# Tuning a minibinder against a phosphate ABC transporter substrate-binding protein

The target is a phosphate ABC transporter substrate-binding protein from Gammaproteobacteria.

Target sequence: MSKKLSLLALLALLPLTAQADGQWIMIVHQSETGSQAASRRSLPDPRSVLMGRQVRWEDGSNIDLVLPSKASGVLDELSTVLGLRDASAFQRHWLRLAFGGRADPPRFLGSTEEILQFVRATPGAASVIWSESIDNLGVDTSPL

Starting minibinder sequence: MSEKEEEAEEELKELAKILKEAIRMLRRIREMYRRIKSGGSSPEDEKGLEEEIKKFIRIMERFRPMIIDMLEDILELLEKIEEEEEKKE

Predicted starting complex, target first:
């Protein structure tokens, strides 16, 4: 039972780098005083937020949701990840919720940078981006 | 009915549900207005009407491109149904 042999086996099994191609992450406004990871680990389920099933934070305040616009070019992929056929089905889902009074109408922004800027600046905001990094974004993150 | 025609009709039914929700929202606004005009006006009633109108305007503004896309989708689906019915003749 050699420690050197076990360490070599472990190193041989690890991929060379954990370089992610990227992933869909929910992003949430990160306040200076509320930047406590333990108190924020109870973020709502990202899929429930993005589909409008969860419209309030735990404290009862409204989630100020931002979504990628169809012009962003990523809405088809996001929609498929969320279990919908395409961007049009996603848009129809949200139109129905908004007119039915089940959710406030979300904002739509056309780029990742616009989305990040809005969420960083707006308490109570949440959104979704495709990102290769989960750190140093200036927002709280929760993978889909 | 062909599979293509059946899919188009099902999508039209889903779009009609969205239109029905929009109409229901407008009916709620009209009813709130009627109650205020009938003499039961309070600051809370007037604020509620104002907020509901603001919600409708926000939906129209935030969803304008999607509403246009939806109307174009309706037209395309109707054309597909007409094409499938003509092929059956």
């Amino acid at each position: 039972m050699s420690k050197k042999l076990s360490l070599l086996a472990l190193l041989a099994l690890l991929p060379l780098t954990a370089q992610a191609d990227g992933q869909w992450i929910m992003i949430v406004h990160q306040s200076e005083t509320g930047s406590q990871a333990a108190s924020r680990r109870s973020l709502p389920d990202p899929r429930s937020v993005l589909m409008g099933r969860q419209v309030r934070w735990e404290d009862g305040s409204n989630i100020d949701l931002v979504l990628p616009s169809k012009a962003s070019g990523v809405l088809d992929e996001l929609s498929t990840v969320l279990g919908l056929r395409d961007a049009s089905a996603f848009q129809r889902h949200w139109l129905r919720l908004a007119f039915g009074g089940r959710a406030d109408p979300p904002r739509f922004l056309g780029s990742t940078e616009e989305i990040l800027q809005f969420v960083r600046a707006t308490p109570g905001a949440a959104s979704v981006i495709w990102s290769e990094s989960i750190d140093n974004l200036g927002v709280d993150t929760s993978p889909l | 009915m062909s599979e293509k025609e059946e899919e188009a009709e099902e999508e039209l039914k889903e779009l009609a549900k969205i239109l029905k929700e929009a109409i229901r929202m407008l009916r709620r606004i009209r009813e709130m207005y009627r109650r205020i005009k009938s003499g039961g006006s309070s600051p809370e009633d007037e604020k509620g009407l104002e907020e509901e109108i603001k919600k409708f305007i926000r939906i129209m503004e935030r969803f304008r491109p999607m509403i246009i896309d939806m109307l174009e989708d309706i037209l395309e689906l109707l054309e597909k149904i007409e094409e499938e019915e003509e092929k059956k003749e």

Every structure and binding effect described here is a computed prediction, presumably a reasonable guess but never a measurement.

## The binder's two helices at target Phe99 and Pro105

Changing binder Arg28 to Lys is expected to leave binding about as it is. The arginine, on the binder's first helix, only grazes target Phe99, and the lysine finds no lasting partner. Swapping positive side chains at the fringe probably matters little, and the starting design stays.

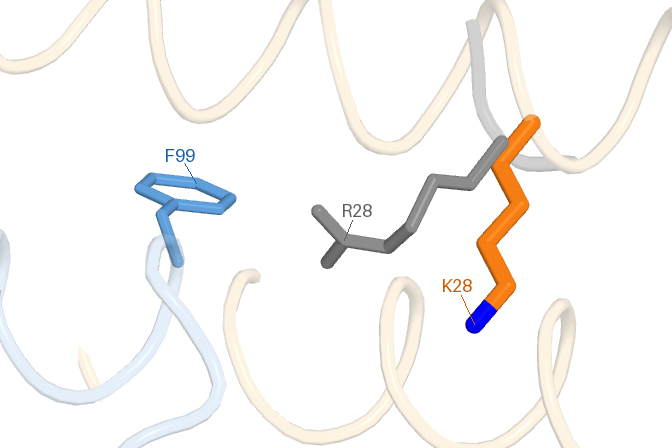
Binder Arg28 to Lys near target Phe99, with the old side chain in gray, the new one in orange and the target in blue. These views use one predicted model apiece and draw its polar contacts as dashes; some don't hold up in repeat predictions, and the text doesn't count them.

The predicted binding call for Arg58 to His, on the binder's second helix, is a loss. Both side chains rest against target Pro105, so the contacts do not explain the difference. Arg58 is kept.

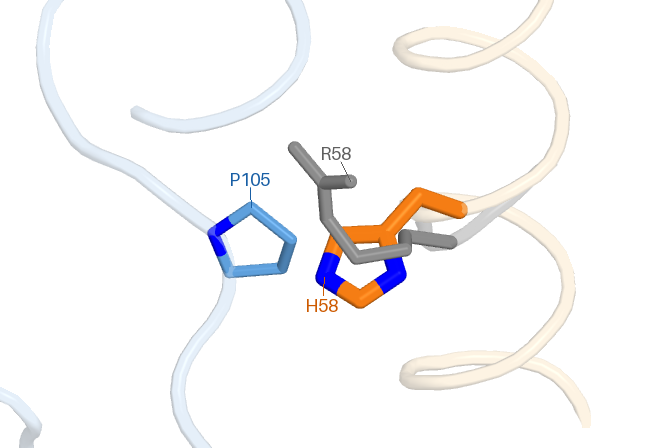
Binder Arg58 to His beside target Pro105.

If Ile18 to Gln is introduced on the binder's first helix, the prediction is weaker binding. Isoleucine nestles among target Arg92, Leu95, Arg96 and Phe99, whereas glutamine reaches only Arg92. Although binder Glu21 picks up target Arg96, a polar amide seems a poor match for this patch of greasy side chains and arginine stems. Ile18 stays.

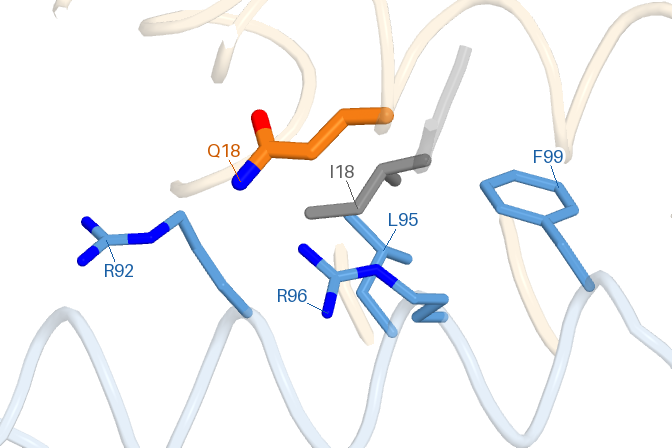
Binder Ile18 to Gln among target Arg92, Leu95, Arg96 and Phe99.

With Phe63 to Met on its second helix, the binder is predicted to hold the target better. The phenylalanine ring lies against target Trp94, Leu95, Ala98, Pro105, Pro106 and Phe108. Methionine gives up Ala98 and Pro106 but retains the rest, and binder Ile67 now reaches target Phe99. A slimmer, flexible side chain may let the helix settle more comfortably. This mutant becomes the best design so far.

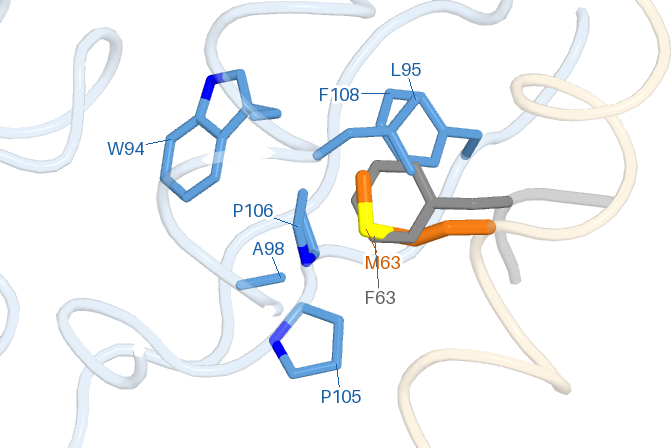
Binder Phe63 to Met with target Trp94, Leu95, Ala98, Pro105, Pro106 and Phe108.

Met25 to Gln, on the binder's first helix, is expected to weaken binding. Methionine leans on target Phe99, while glutamine hardly meets it. Binder Ile18 also loses target Arg96 and binder Glu21 loses target Gly100, though binder Asp69 gains packing against target Lys70. The aromatic ring probably prefers a nonpolar neighbor, and Met25 remains.

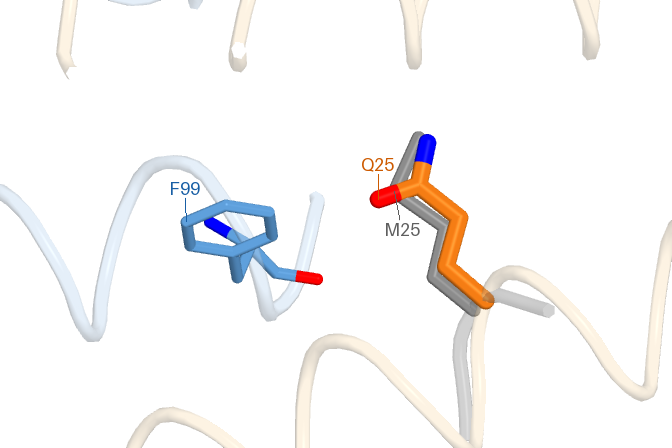
Binder Met25 to Gln beside target Phe99.

For Ile59 to Thr, on the binder's second helix, the computed call is a loss of binding. Isoleucine spans target Ala98, Phe99 and Pro105, and the smaller, more polar threonine lets go of the proline. Binder Met63 gains target Ala98 and Phe99, but binder Phe56 and Ile18 lose target Phe99 and Arg96, respectively. Ile59, which stays, may supply the bulk needed to bridge the target's helix and loop.

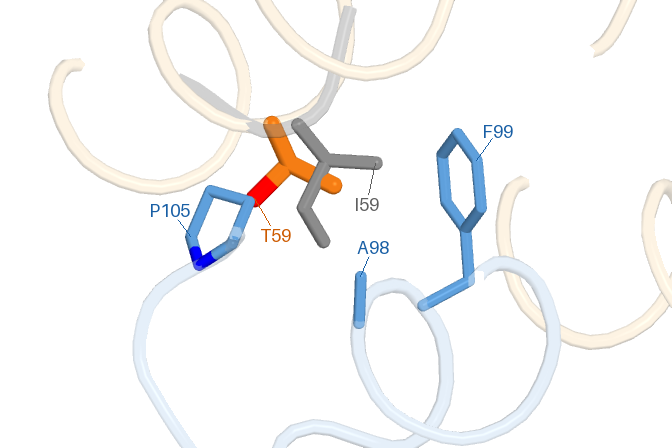
Binder Ile59 to Thr with target Ala98, Phe99 and Pro105.

If binder Met63 to Trp is introduced, the modelled verdict is much weaker binding. Tryptophan keeps methionine's partners and adds target Pro106, even forming a hydrogen bond to its backbone. However, binder Ile67 comes off target Phe99, and binder Arg62 stops resting on target Arg107. The bulky ring may gain its own contacts at its neighbors' expense. Met63 is retained.

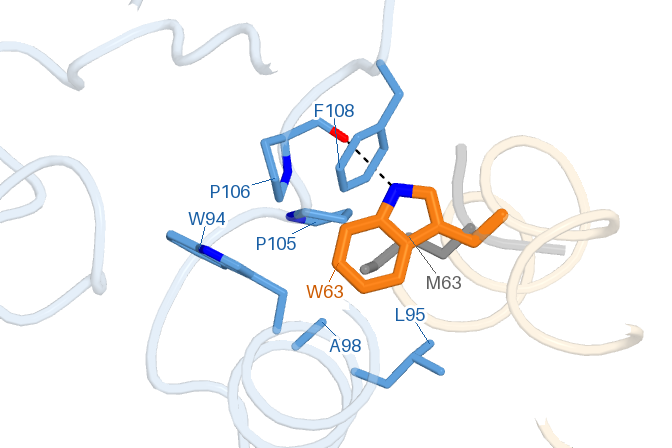
Binder Met63 to Trp with target Trp94, Leu95, Ala98, Pro105, Pro106 and Phe108.

## The first helix along target Arg92, Arg96 and Phe99

With Glu14 to Ile in place, the binder is predicted to bind far worse. Glutamate lies against target Arg92 and forms a salt bridge with Arg96, and isoleucine keeps only the Arg92 contact. Binder Ile18 and Glu21 also lose target Arg92 and Gly100, respectively. New packing by binder Met63 and Asp69 apparently cannot offset these losses, and Glu14 stays.

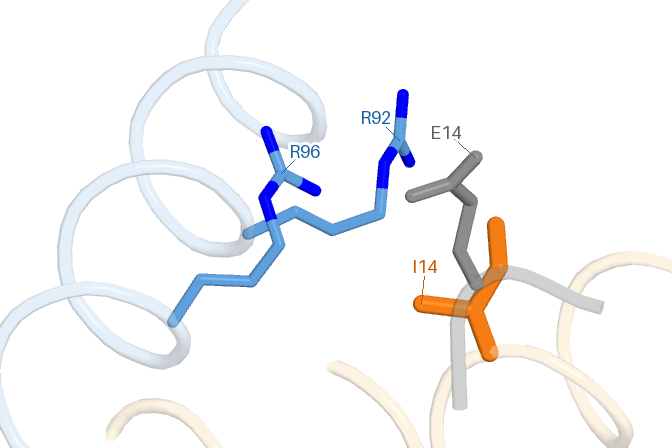
Binder Glu14 to Ile beside target Arg92 and Arg96.

The predicted call for binder Glu14 to Lys is a loss of binding. Lysine still touches target Arg92, but it forfeits the Arg96 salt bridge and brings positive charge near target Arg85 and Arg92. Binder Glu21 again loses target Gly100. The missing bridge could account for both results here, though it does not explain why isoleucine fares worse. The glutamate is kept.

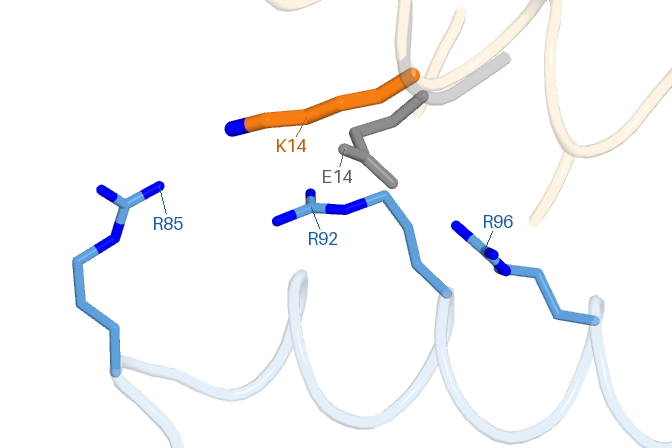
Binder Glu14 to Lys with target Arg85, Arg92 and Arg96.

If the binder takes Ile18 to Asp, predicted binding falls sharply. Aspartate makes a salt bridge to target Arg96 but abandons all of isoleucine's packing. The salt bridge from binder Glu11 to target Arg92 also goes, as do contacts from binder Glu21 to target Gly100 and binder Met63 to target Phe108. Together with the glutamine mutant, this suggests that nonpolar bulk matters more here than a matching charge. Ile18 remains.

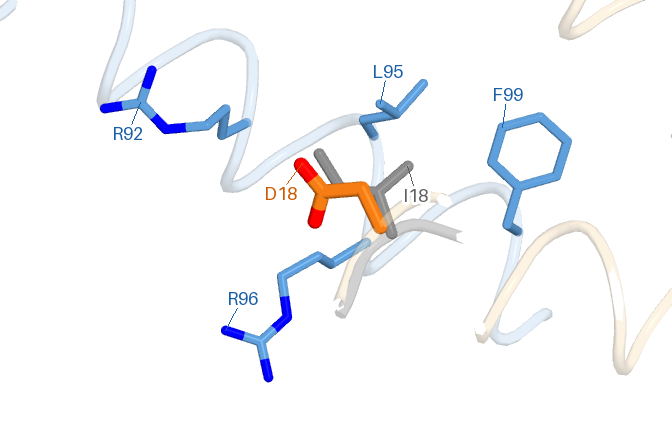
Binder Ile18 to Asp among target Arg92, Leu95, Arg96 and Phe99.

Carrying Ala22 to Asn, the binder is expected to bind much less well. Alanine's methyl group sits against target Phe99. The mutant cannot be placed reliably on the target, so its contacts are unknown. One possibility is that a larger, polar side chain does not fit so near the ring. Ala22 stays.

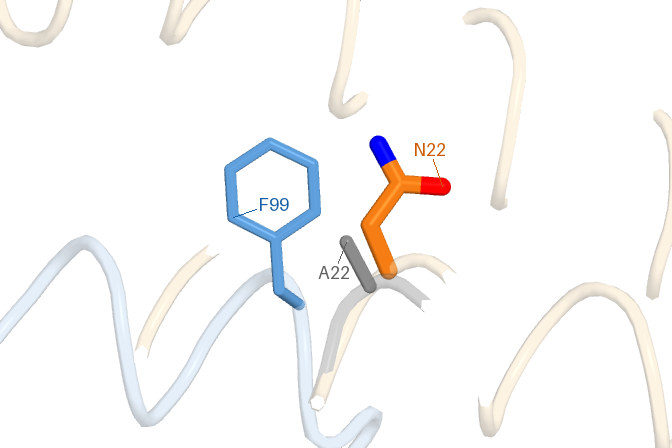
Binder Ala22 to Asn with target Phe99.

Binder Glu21 to Lys is expected to weaken binding. Glutamate touches target Phe99 and Gly100, while lysine lies along Arg96 and Phe99. Binder Ile18 loses target Arg92 and Arg96, although binder Met63 gains target Ala98. Extra positive charge may sit badly on this arginine-rich surface, and the mutation is dropped.

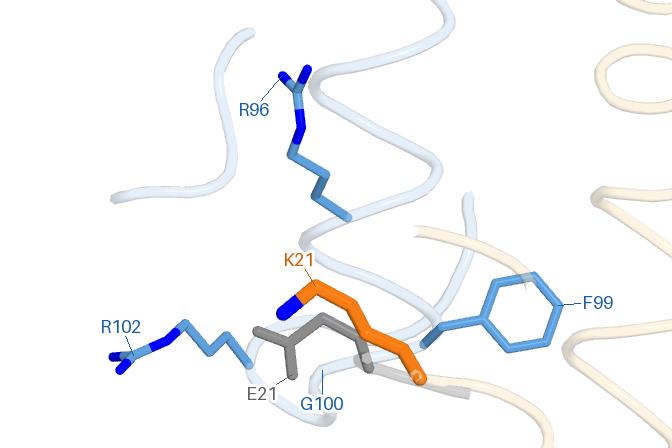
Binder Glu21 to Lys with target Arg96, Phe99, Gly100 and Arg102.

The computed binding call for binder Glu21 to Leu is a gain. Leucine trades target Gly100 for Arg96 and keeps Phe99, while binder Ile18 gives up its own contact with that arginine. Lysine reaches the same partners, so the difference probably lies in chemistry: leucine can cover the ring and the arginine's stem without bringing a charge. Leu21 joins Met63 in the best design so far.

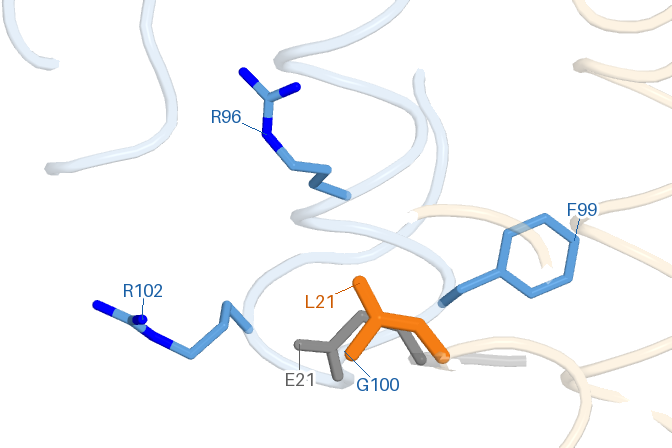
Binder Glu21 to Leu with target Arg96, Phe99, Gly100 and Arg102.

## The second helix by target Gln91, Arg107 and Phe108

If binder Met63 to Trp is introduced alongside Leu21, the prediction is a large drop in binding. Tryptophan adds target Gln91 to methionine's partners, but binder Asp69 loses its hydrogen bond to that glutamine. As in the earlier tryptophan mutant, binder Ile67 parts from target Phe99, which supports the idea that the ring crowds this site. Met63 stays.

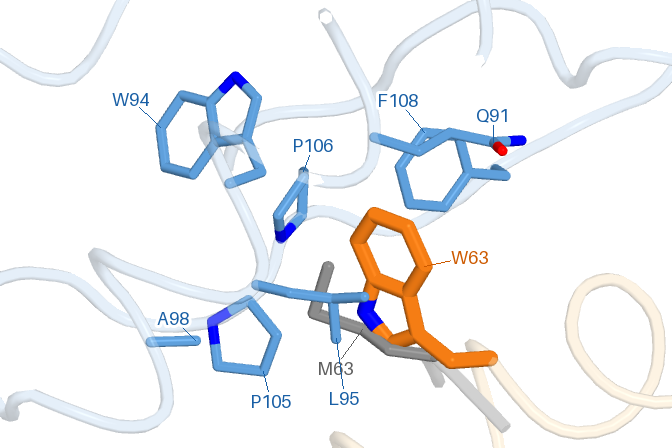
Binder Met63 to Trp with target Gln91, Trp94, Leu95, Ala98, Pro105, Pro106 and Phe108.

With Met66 to Gln in place, the binder is modelled as binding better. Both side chains touch target Gln91, Leu95 and Phe108, so the contact changes lie elsewhere. Binder Leu15, Leu21 and Met70 gain target Arg92, Gly100 and Leu95, respectively. Meanwhile, binder Glu14 comes off target Arg92, and binder Ile18 and Met60 leave target Phe99. The amide may suit the partly polar surroundings and slightly reseat the binder. Gln66 is carried forward.

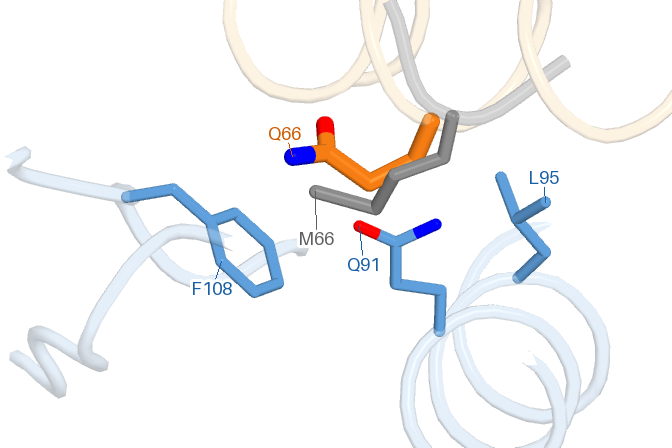
Binder Met66 to Gln beside target Gln91, Leu95 and Phe108.

Binder Arg62 to Glu is expected to make little difference to binding. Arginine touches target Pro105 and Arg107 and hydrogen-bonds to the proline's backbone, while glutamate only rests against Pro105. Relief from repulsion between the arginines may roughly cancel the lost interactions. The best design so far keeps Arg62.

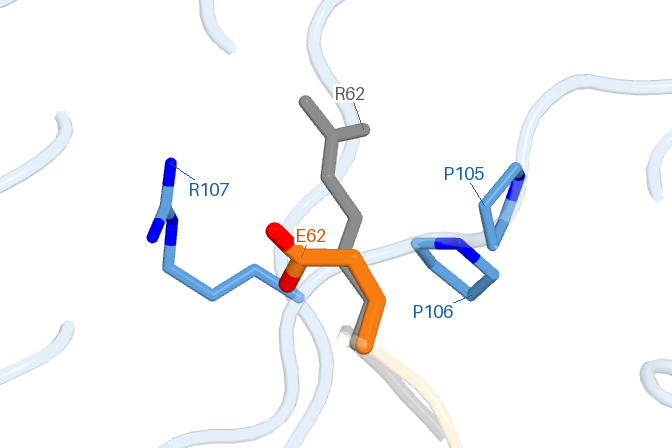
Binder Arg62 to Glu near target Pro105, Pro106 and Arg107.

For binder Gln66 to Val, the predicted binding call is a loss. Valine still meets target Gln91, Leu95 and Phe108. Yet binder Leu21 loses target Gly100, binder Ile67 loses target Phe99, and the salt bridge from binder Asp73 to target Arg92 breaks. The short, branched side chain may shift how the helices sit. Gln66 remains.

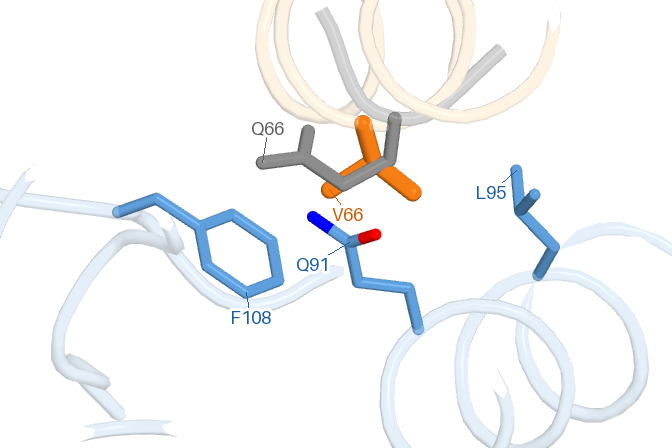
Binder Gln66 to Val beside target Gln91, Leu95 and Phe108.

## The whole interface

The best design overall combines Glu21 to Leu, Phe63 to Met and Met66 to Gln. It is predicted to bind far better than the starting design, and its interface is modelled with confidence.

Final minibinder sequence: MSEKEEEAEEELKELAKILKLAIRMLRRIREMYRRIKSGGSSPEDEKGLEEEIKKFIRIMERMRPQIIDMLEDILELLEKIEEEEEKKE

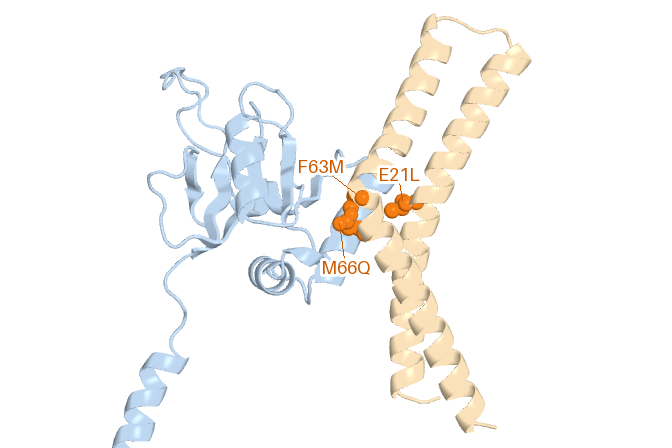
The final complex, with the target in pale blue, the binder in pale orange and the side chains that differ from the start as orange spheres.

The predictions favor a binder that covers target Leu95, Phe99 and Pro105 with well-fitted nonpolar side chains. On the binder's first helix, that means Ile18, Leu21 and a small Ala22. On the second, it means Ile59 and a flexible Met63, with Phe56, Ile67 and Met70 adding contacts whose importance is untested.

Around that core, the predictions prefer glutamine to methionine or valine at binder position 66, and arginine to histidine at 58, which ends up forming a salt bridge with target Asp104. Acidic binder residues Glu11 and Asp73 pair with target Arg92. Binder Glu14 and Met25 also beat their tested replacements, although neither features among the final contacts.

The changes to avoid, by these predictions, are polar replacements at binder positions 18, 22, 25 and 59, lysine at 14 or 21, isoleucine at 14 and tryptophan at 63. On this target, a new salt bridge or hydrogen bond appears to be a poor trade when it costs the surrounding packing.